The target was an ArnR1-like winged helix-turn-helix domain-containing protein from Chlamydiota, possibly a single domain of it.

Target sequence: MTQKAMTKDEIFVLKLYELAMQSGTPYGQIDCLEIAKAIGQNTKGAQVIARDLAQANFIKKAEVNKVYLTDHGLKLVSQIVEQQQKS

Starting nanobody, numbered sequentially along the chain: QVQLVESGGGVVQPGRSLRLSCAASGSLSGILHMGWYRQAPGKQRELVASIFTGGGSTNYADSVKGRFTISRDNSKNTMYLQMNSLKPEDTAVYYCYANQVIPLGGGGVILYDYWGQGTQVTVSS

Folding the sequences together gives this model.
């Protein structure tokens, strides 16, 4: 079996989780620009990813370019990490 | 349920090293984030170092960068903090931490935060 490649959306939600946990909660509100910088996306690319993730209810938008995970988003993060640990 | 057990704390002179260990046991599925926090007398608890299980990314407080290294041994379910070039300001109780995310069938999650009992690190001449 080939190793499963992660999509840009999956990379975004994993980084959002990581940054949120640095502030003490997996629901932490994180500046979309901080996420973009951390994953190597420009501002516009990150905004498109965030829009798509919000439409799918994996994240929600908050004031001033901040985003945070929903429970669906956390479930997705858990599934991605579990898949990475299985071979 | 997850249990975290720290070891490796002690009293050392400035400039010396210590290695802290945190052994995790129990139902470990869904642990996505582990780390070390510390609380010095008169200060708020602060993150020292963390490791994301989804790719091994690490994060460090500025005050410890270049001196401390976090690592995991997945085969032993053990996390380590190597603390080099210790300074008096590193004196604190050090806590192991883990965040566990348990998916529910209906789309929600249950979150658990686990803390160890803490281990004292004292850096004094």
């Amino acid at each position: 079996m080939t190793q499963k490649a992660m999509t840009k959306d999956e990379i975004f939600v994993l980084k959002l989780y990581e940054l949120a946990m640095q502030s003490g909660t997996p629901y932490g509100q994180i500046d979309c620009l901080e996420i973009a910088k951390a994953i190597g996306q420009n501002t516009k690319g990150a905004q498109v990813i965030a829009r798509d993730l919000a439409q799918a209810n994996f994240i929600k938008k908050a004031e001033v370019n901040k985003v945070y995970l929903t429970d669906h988003g956390l479930k997705l993060v858990s599934q991605i990490v579990e898949q990475q640990q299985k071979s | 349920q997850v249990q975290l057990v720290e070891s490796g704390g002690g009293v050392v002179q400035p400039g010396r090293s210590l290695r802290l260990s945190c052994a995790a046991s129990g139902s470990l599925s869904g642990i996505l984030h582990m780390g070390w926090y510390r609380q010095a007398p008169g200060k708020q608890r602060e993150l020292v170092a963390s490791i994301f299980t989804g790719g091994g990314s690490t994060n460090y407080a500025d005050s410890v960068k270049g001196r401390f290294t976090i690592s995991r041994d997945n085969s032993k379910n053990t996390m380590y903090l190597q603390m080099n070039s210790l300074k008096p300001e590193d004196t604190a109780v050090y806590y192991c931490y883990a965040n566990q995310v348990i998916p529910l069938g209906g789309g929600g999650v249950i979150l658990y935060d686990y803390w160890g009992q803490g281990t004292q690190v004292t850096v004094s001449s």

All structures, and every verdict on whether a swap strengthened, weakened or preserved binding, came from computation rather than measurement.

Trial 1 applied L32E/F52W to the starting nanobody, the first template, and was expected to reduce affinity sharply. In CDR1, Leu32 had rested against the target's Tyr17, Val77, Ser78 and Val81, while Phe52 in CDR2 covered its Leu14, Tyr17, Glu18 and Val81. The variant could not be placed reliably. A charge on this largely nonpolar patch or a larger ring beside it could each have been responsible.

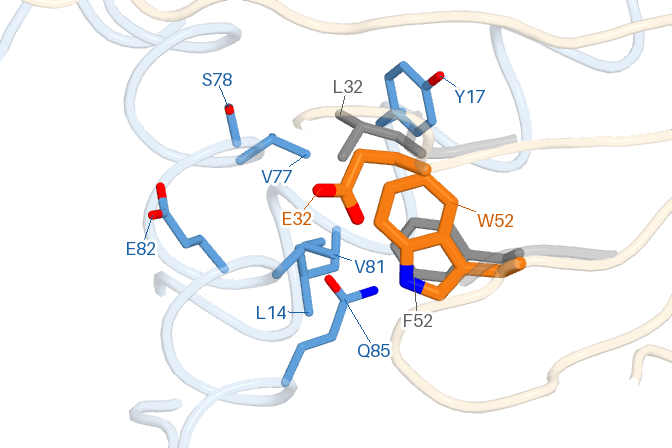
L32E/F52W laid onto the template's pose near target Leu14, Tyr17 and Val81, with old side chains gray, new ones orange and target residues blue. Each close-up shows one of several predicted models, with close polar atoms joined by dashes; the text goes by what most predictions agree on, which may be fewer bonds.

Trial 2, V101M/G107N in CDR3, was also expected to reduce affinity. Val101 had leaned on the target's Leu74, and Gly107 only grazed its Asp71, His72 and Lys75. With no dependable model of the complex, it was unclear whether the longer methionine or the loss of a flexible glycine mattered more.

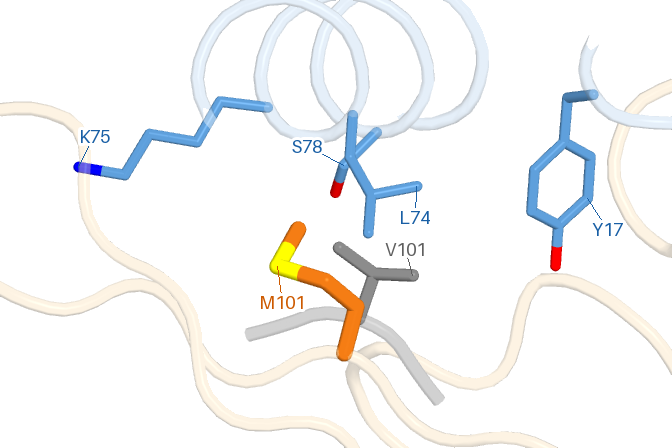
V101M beside target Tyr17, Leu74, Lys75 and Ser78.

For G54P/S57T/G105R, in trial 3, the prediction was reduced affinity and an uncertain binding mode. Gly54 had brushed the target's Val81 and Gln84, Ser57 had brushed its Lys15 and Glu18, and Gly105 had no consistent partner. Such faint contacts did not explain the loss, though proline may have restricted the CDR2 backbone.

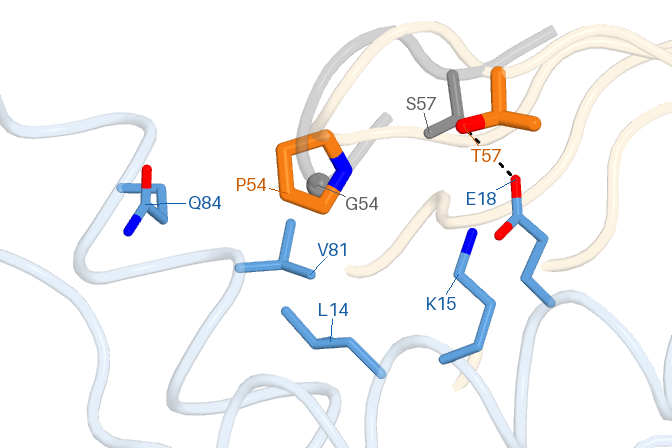
G54P/S57T near target Lys15, Glu18, Val81 and Gln84.

Trial 4 combined G107L/L111F and was expected to lower affinity. In CDR3, Leu111 had lain against the target's Pro26, Tyr27 and Leu74, with Gly107 at the fringe of the site. Both swaps added hydrophobic bulk, which helps only where there is room for it. The variant's position was too uncertain to show whether either fitted.

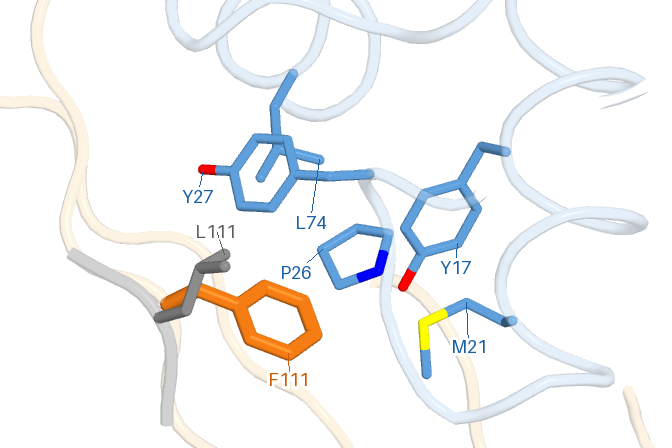
L111F beside target Pro26, Tyr27 and Leu74.

In trial 5, L32E/G108H was expected to reduce affinity greatly, and no reliable complex emerged. Gly108 had only skimmed the target's Asp71, whereas Leu32 had been well seated between the helices carrying target Tyr17 and Val81. This second large loss with Glu32 suggested a cost for stripping water from a carboxylate there, although the swap was never tested alone.

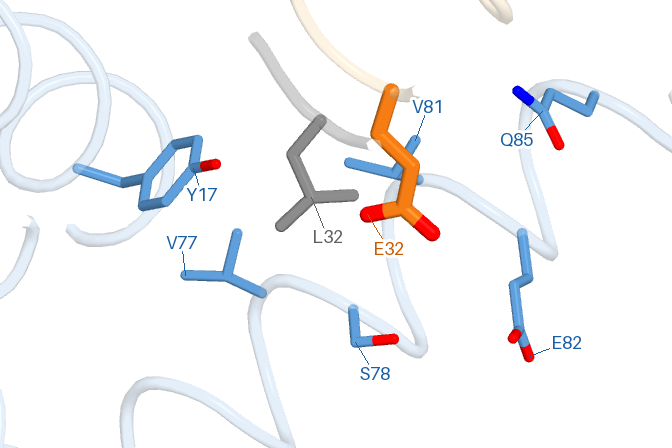
L32E among target Tyr17, Val77, Ser78 and Val81.

Trial 6, L32Y/Y97L/G107H, brought a steep drop in expected affinity. It replaced Leu32 with a larger, rigid ring, removed the Tyr97 ring that had rested on the target's Met21, and added a side chain near its His72. Crowding at position 32 and poorer cover for the methionine were both plausible, but the model was too uncertain to separate the swaps.

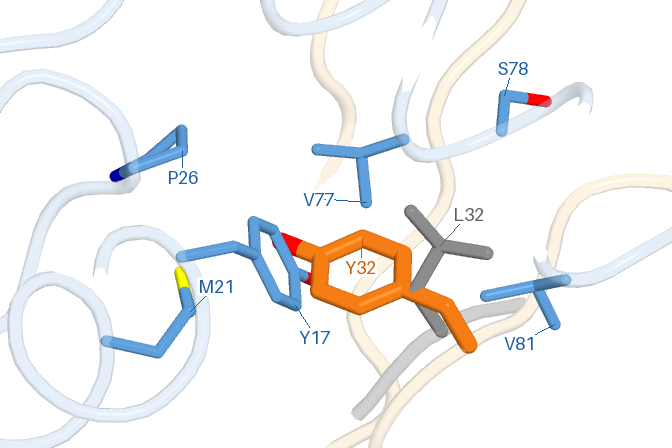
L32Y laid onto the template's pose, near target Tyr17, Val77, Ser78 and Val81.

H33W/N59V, in trial 7, was expected to reduce affinity markedly. His33 in CDR1 had sat against the target's Tyr17 and Met21, and Asn59 in CDR2 against its Gln22. The variant found no convincing placement. Tryptophan may have been too large for its space, and valine offered no hydrogen-bonding group to the target's glutamine.

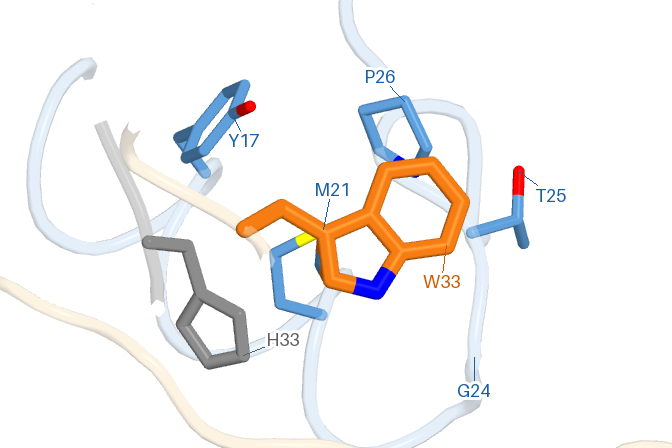
H33W beside target Tyr17, Met21 and Pro26.

Trial 8 introduced G55T/L111E, which was expected to enhance affinity greatly. Gly55 in CDR2 had grazed the target's Gln84, and Thr55 had no lasting partner. Glu111 kept the leucine's contacts with target Pro26 and Leu74 but lost the one with Tyr27. These contacts did not account for the gain, and neither swap could be credited alone. The variant became the template.

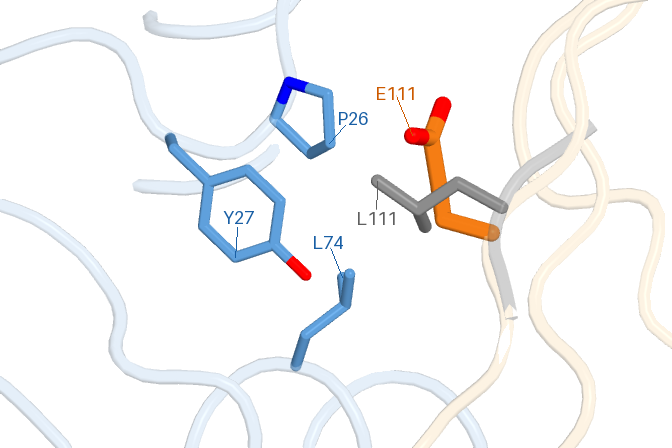
L111E beside target Pro26, Tyr27 and Leu74.

Trial 9 added L32I/N99R/L104A to this template and was expected to reduce affinity severely, leaving the binding mode unresolved. In CDR3, Asn99 had hydrogen-bonded to the target's Tyr17 and touched its Met21, a short reach that arginine might overshoot. Leu104 had bonded to target Lys75 through its backbone, which alanine could in principle still do. Isoleucine kept position 32 nonpolar but moved the branch closer to the main chain.

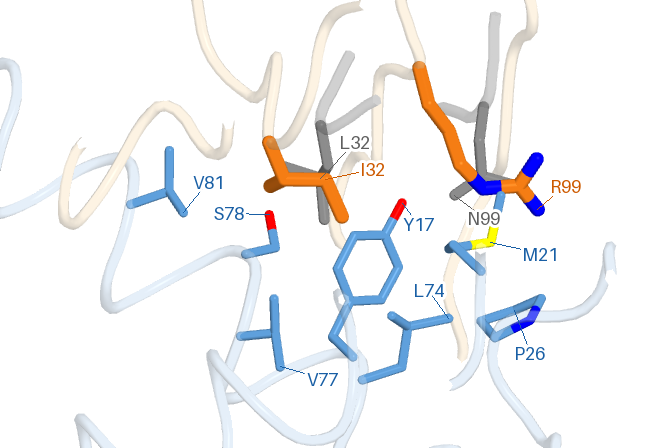
L32I/N99R near target Tyr17, Met21, Ser78 and Val81.

A large fall in affinity was likewise expected for trial 10, L32I/V101N. In the template, Leu32 met the target's Tyr17, Ser78 and Val81, and Val101 met its Leu74 and Ser78. The variant had no trustworthy pose. Asparagine may have been too polar beside target Leu74, and the repeated loss with Ile32 hinted that shape mattered at position 32 as well as hydrophobicity.

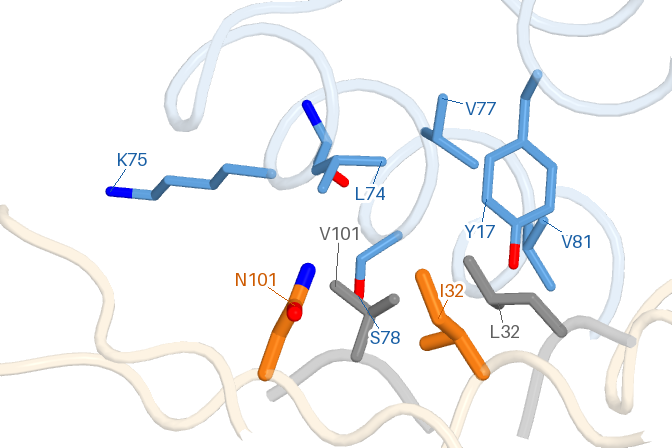
L32I/V101N near target Tyr17, Leu74, Ser78 and Val81.

Trial 11, F52Y/N99S, was expected to weaken affinity substantially. It added a hydroxyl to the ring that had covered the target's Leu14, Tyr17, Glu18 and Val81, and shortened the side chain that had hydrogen-bonded to Tyr17. An unpaired hydroxyl or a bond out of reach could have explained the loss, but the complex was too poorly defined to tell.

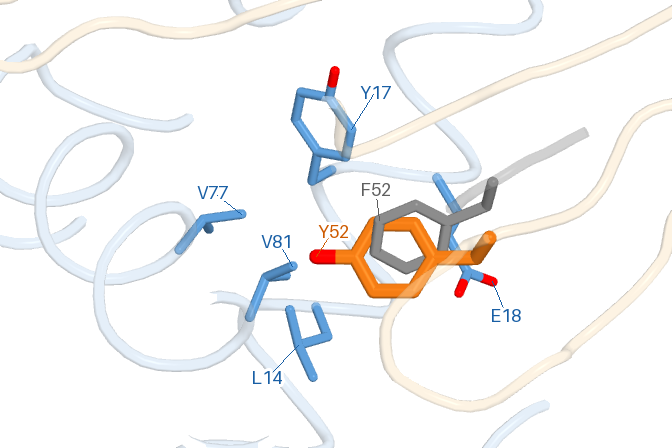
F52Y beside target Leu14, Tyr17, Glu18 and Val81.

In trial 12, F52I/N99H was expected to enhance affinity. Ile52 retained the target's Tyr17 and Glu18 but let go of Leu14 and Val81. His99 preserved the hydrogen bond to target Tyr17 and the contact with Met21, and now also lay against Tyr17 and Pro26. Elsewhere, the binder's Thr55 reached target Gln84. A ring able to both hydrogen-bond and cover nonpolar surface seemed the likelier source of the gain, though the swaps were not separated. Both passed into the new template.

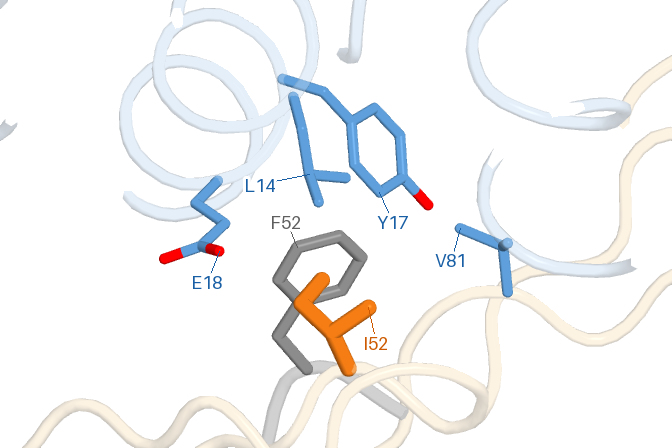
F52I beside target Leu14, Tyr17, Glu18 and Val81.

Trial 13 made I52L/V109Y, with a sharp reduction in expected affinity. Leu52 stayed on the target's Tyr17 and traded Glu18 for Leu14. In CDR3, Val109 had touched target Asp71, Leu74 and Lys75; Tyr109 gave up Lys75 and hydrogen-bonded to Tyr27 and Asp71. The binder's Tyr37 also bonded to the backbone of target Met21, and its Glu111 bonded to Tyr27 while leaving Pro26. However, Pro103 and Leu104 both lost their hold on target Lys75. The new hydrogen bonds apparently did not make up for the disturbed CDR3 contacts.

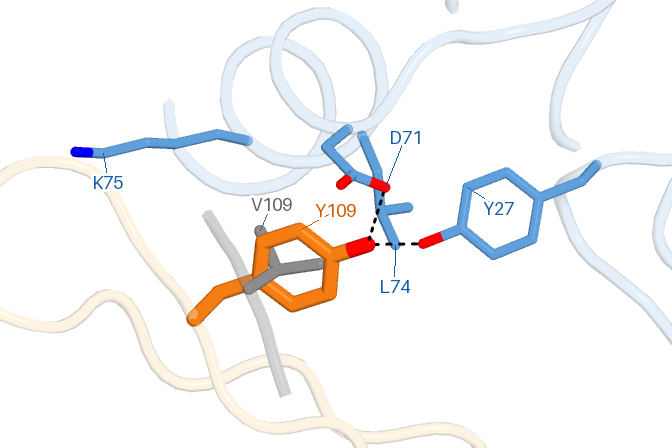
V109Y among target Tyr27, Asp71, Leu74 and Lys75.

With G56K/L104Q, trial 14 was expected to leave affinity about the same. Neither Gly56 nor Lys56 engaged the target consistently, and Gln104 kept the backbone hydrogen bond to target Lys75, consistent with a bond that did not require leucine. The binder's Thr53 exchanged a hydrogen bond to target Gln85 for packing against Val81 and Gln85. The swaps were not retained.

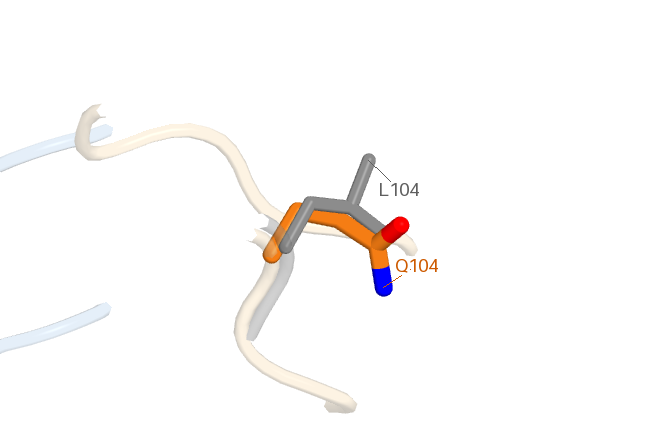
L104Q, with no target residue close enough to be drawn.

Trial 15, H33A/I52F/N59Q, was expected to enhance affinity strongly. Ala33 kept the histidine's contact with the target's Tyr17 but released Met21, which the restored Phe52 now reached along with Tyr17 and Glu18. Asn59 had by then only brushed target Gln22, whereas the longer Gln59 lay against it and hydrogen-bonded to both Gln22 and the backbone of Glu18. The binder's Thr55 left target Gln84 to bond with Glu18, its Thr53 gained Val81 but lost the bond to Gln85, and its Val109 slipped off Asp71.

Trimming position 33 may have let CDR2 settle more closely on the helix bearing target Glu18, although no swap was isolated. All three were carried forward as the template.

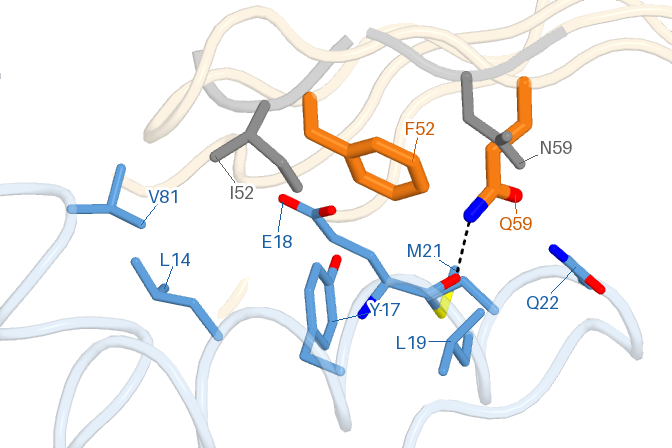
I52F/N59Q near target Tyr17, Glu18, Met21 and Gln22.

Q59L/V109Y, in trial 16, was expected to reduce affinity. Leu59 still touched the target's Gln22 but could not make the glutamine's hydrogen bonds. Tyr109 again bonded to target Tyr27 and Asp71 while leaving Lys75, and Glu111 again exchanged target Pro26 for a bond to Tyr27. Val101 gained a backbone bond to target Ser78. Either swap could have been costly, but Tyr109 had now accompanied a loss in two different settings.

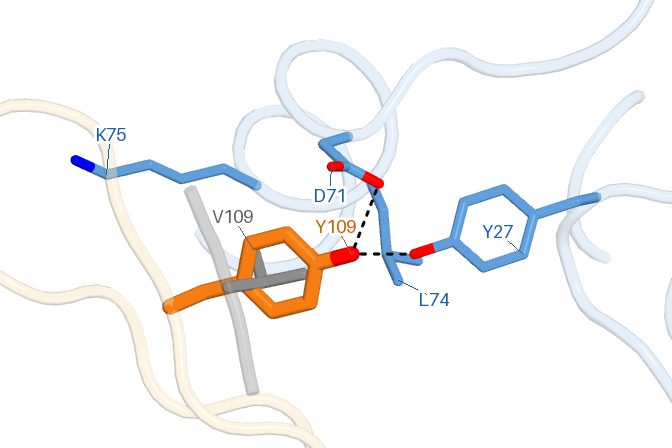
V109Y beside target Tyr27, Asp71, Leu74 and Lys75.

Trial 17 combined A33F/G107S/E111T and was expected to reduce affinity heavily. Ala33 had touched the target's Tyr17, Glu111 had touched its Pro26, and Gly107 had hovered near Asp71, His72 and Lys75. The variant could not be positioned with any certainty. As with the earlier tryptophan, a large ring at position 33 may have crowded the interface.

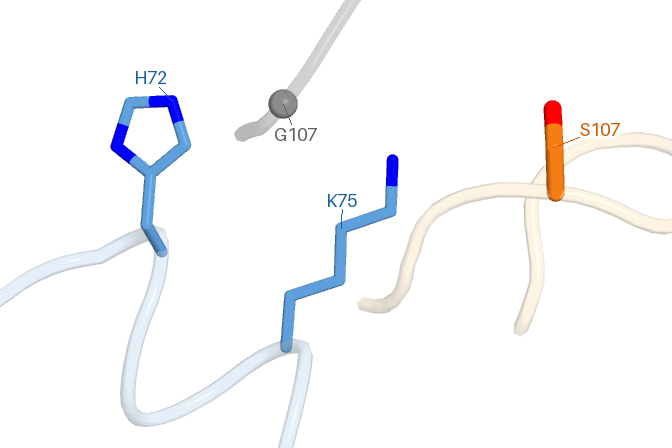
G107S laid onto the template's pose, near target His72 and Lys75.

In trial 18, Q59N/G107S/E111T was expected to preserve affinity. Asn59 kept the packing and hydrogen bond with the target's Gln22 but lost the bond to the Glu18 backbone. Ser107 settled against target His72 with a backbone-to-backbone hydrogen bond, while Thr111 left Pro26 and only grazed Tyr27 and Leu74. The binder's Gly106 gained a backbone bond to target Lys75, and its Val109 regained Asp71. Gains and losses may have cancelled, and the template stood. Because G107S/E111T was tolerated here, A33F became the likely cause of the preceding loss.

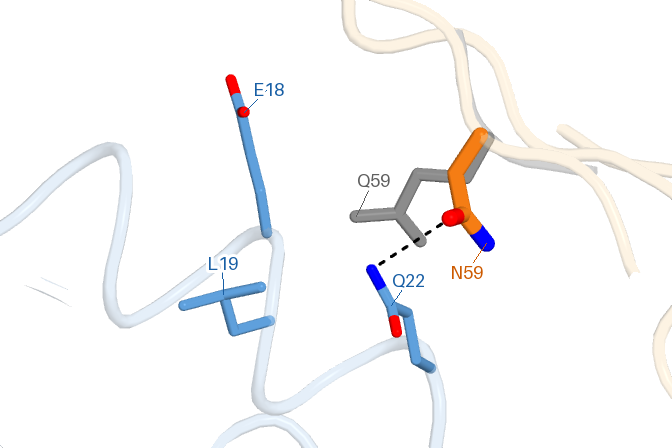
Q59N beside target Glu18, Leu19 and Gln22.

For trial 19, A33Q/G108L, a large reduction in affinity was expected. Gln33 touched the target's Met21 instead of Tyr17, and position 108 merely exchanged a glancing contact with target Lys75 for one with Asp71. The binder's Leu47 lost target Gln22, Thr53 lost Val81, and Ser57 lost its hydrogen bond to Glu18. These losses in and around CDR2 suggested that the longer side chain at position 33 held that face away, though Leu108 could not be excluded.

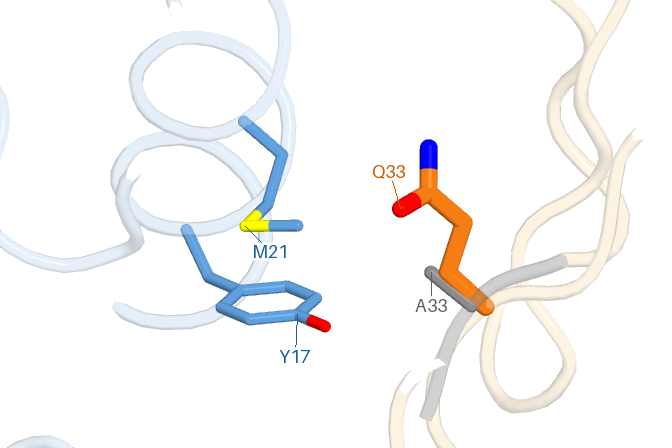
A33Q beside target Tyr17 and Met21.

The best design overall came from trial 15. It carried H33A/G55T/N59Q/N99H/L111E relative to the start, had a confidently modelled interface, and was expected to have far higher affinity.

Final sequence: QVQLVESGGGVVQPGRSLRLSCAASGSLSGILAMGWYRQAPGKQRELVASIFTGTGSTQYADSVKGRFTISRDNSKNTMYLQMNSLKPEDTAVYYCYAHQVIPLGGGGVIEYDYWGQGTQVTVSS

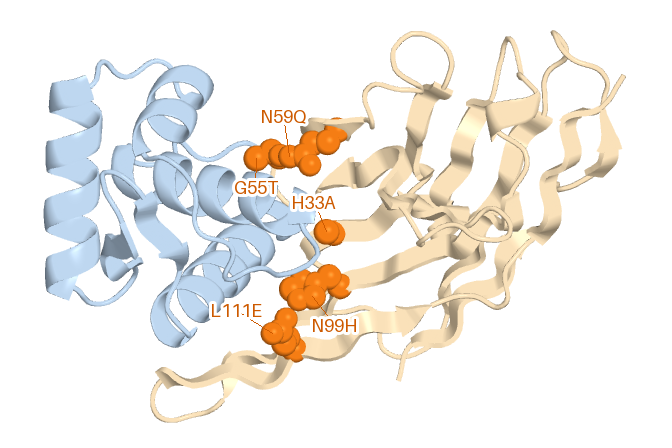
The whole final complex, with the target pale blue, the binder pale orange and side chains that differ from the start as orange spheres.

The predictions favored a close fit around the target's Tyr17 and Met21, though the evidence for each position came from combined swaps. On the binder, that meant leucine at 32, a small residue at 33, phenylalanine at 52, tyrosine at 97, and histidine at 99 to both cover and hydrogen-bond Tyr17. Isoleucine was workable at 52. Along the same helix, target Glu18 and Gln22 were best met by neutral polar side chains: Thr55, Ser57 and an amide at 59.

On the other helix, the models favored compact nonpolar residues, with the binder's Val101, Pro103 and Val109 against target Leu74 and Lys75, and the backbone of residue 104 bonded to Lys75. Position 111 accepted glutamate or threonine, and positions 56 and 104 tolerated polar side chains.

The predictions argued against replacing Leu32, enlarging Ala33 or putting a ring larger than phenylalanine at 52. Variants with nonpolar residues at 59, replacements for Val101 or bulky residues at 107 and 108 also fared poorly. So did those with tyrosine at 109, whose extra hydrogen bonds came with lost contact to target Lys75 and no gain in expected affinity.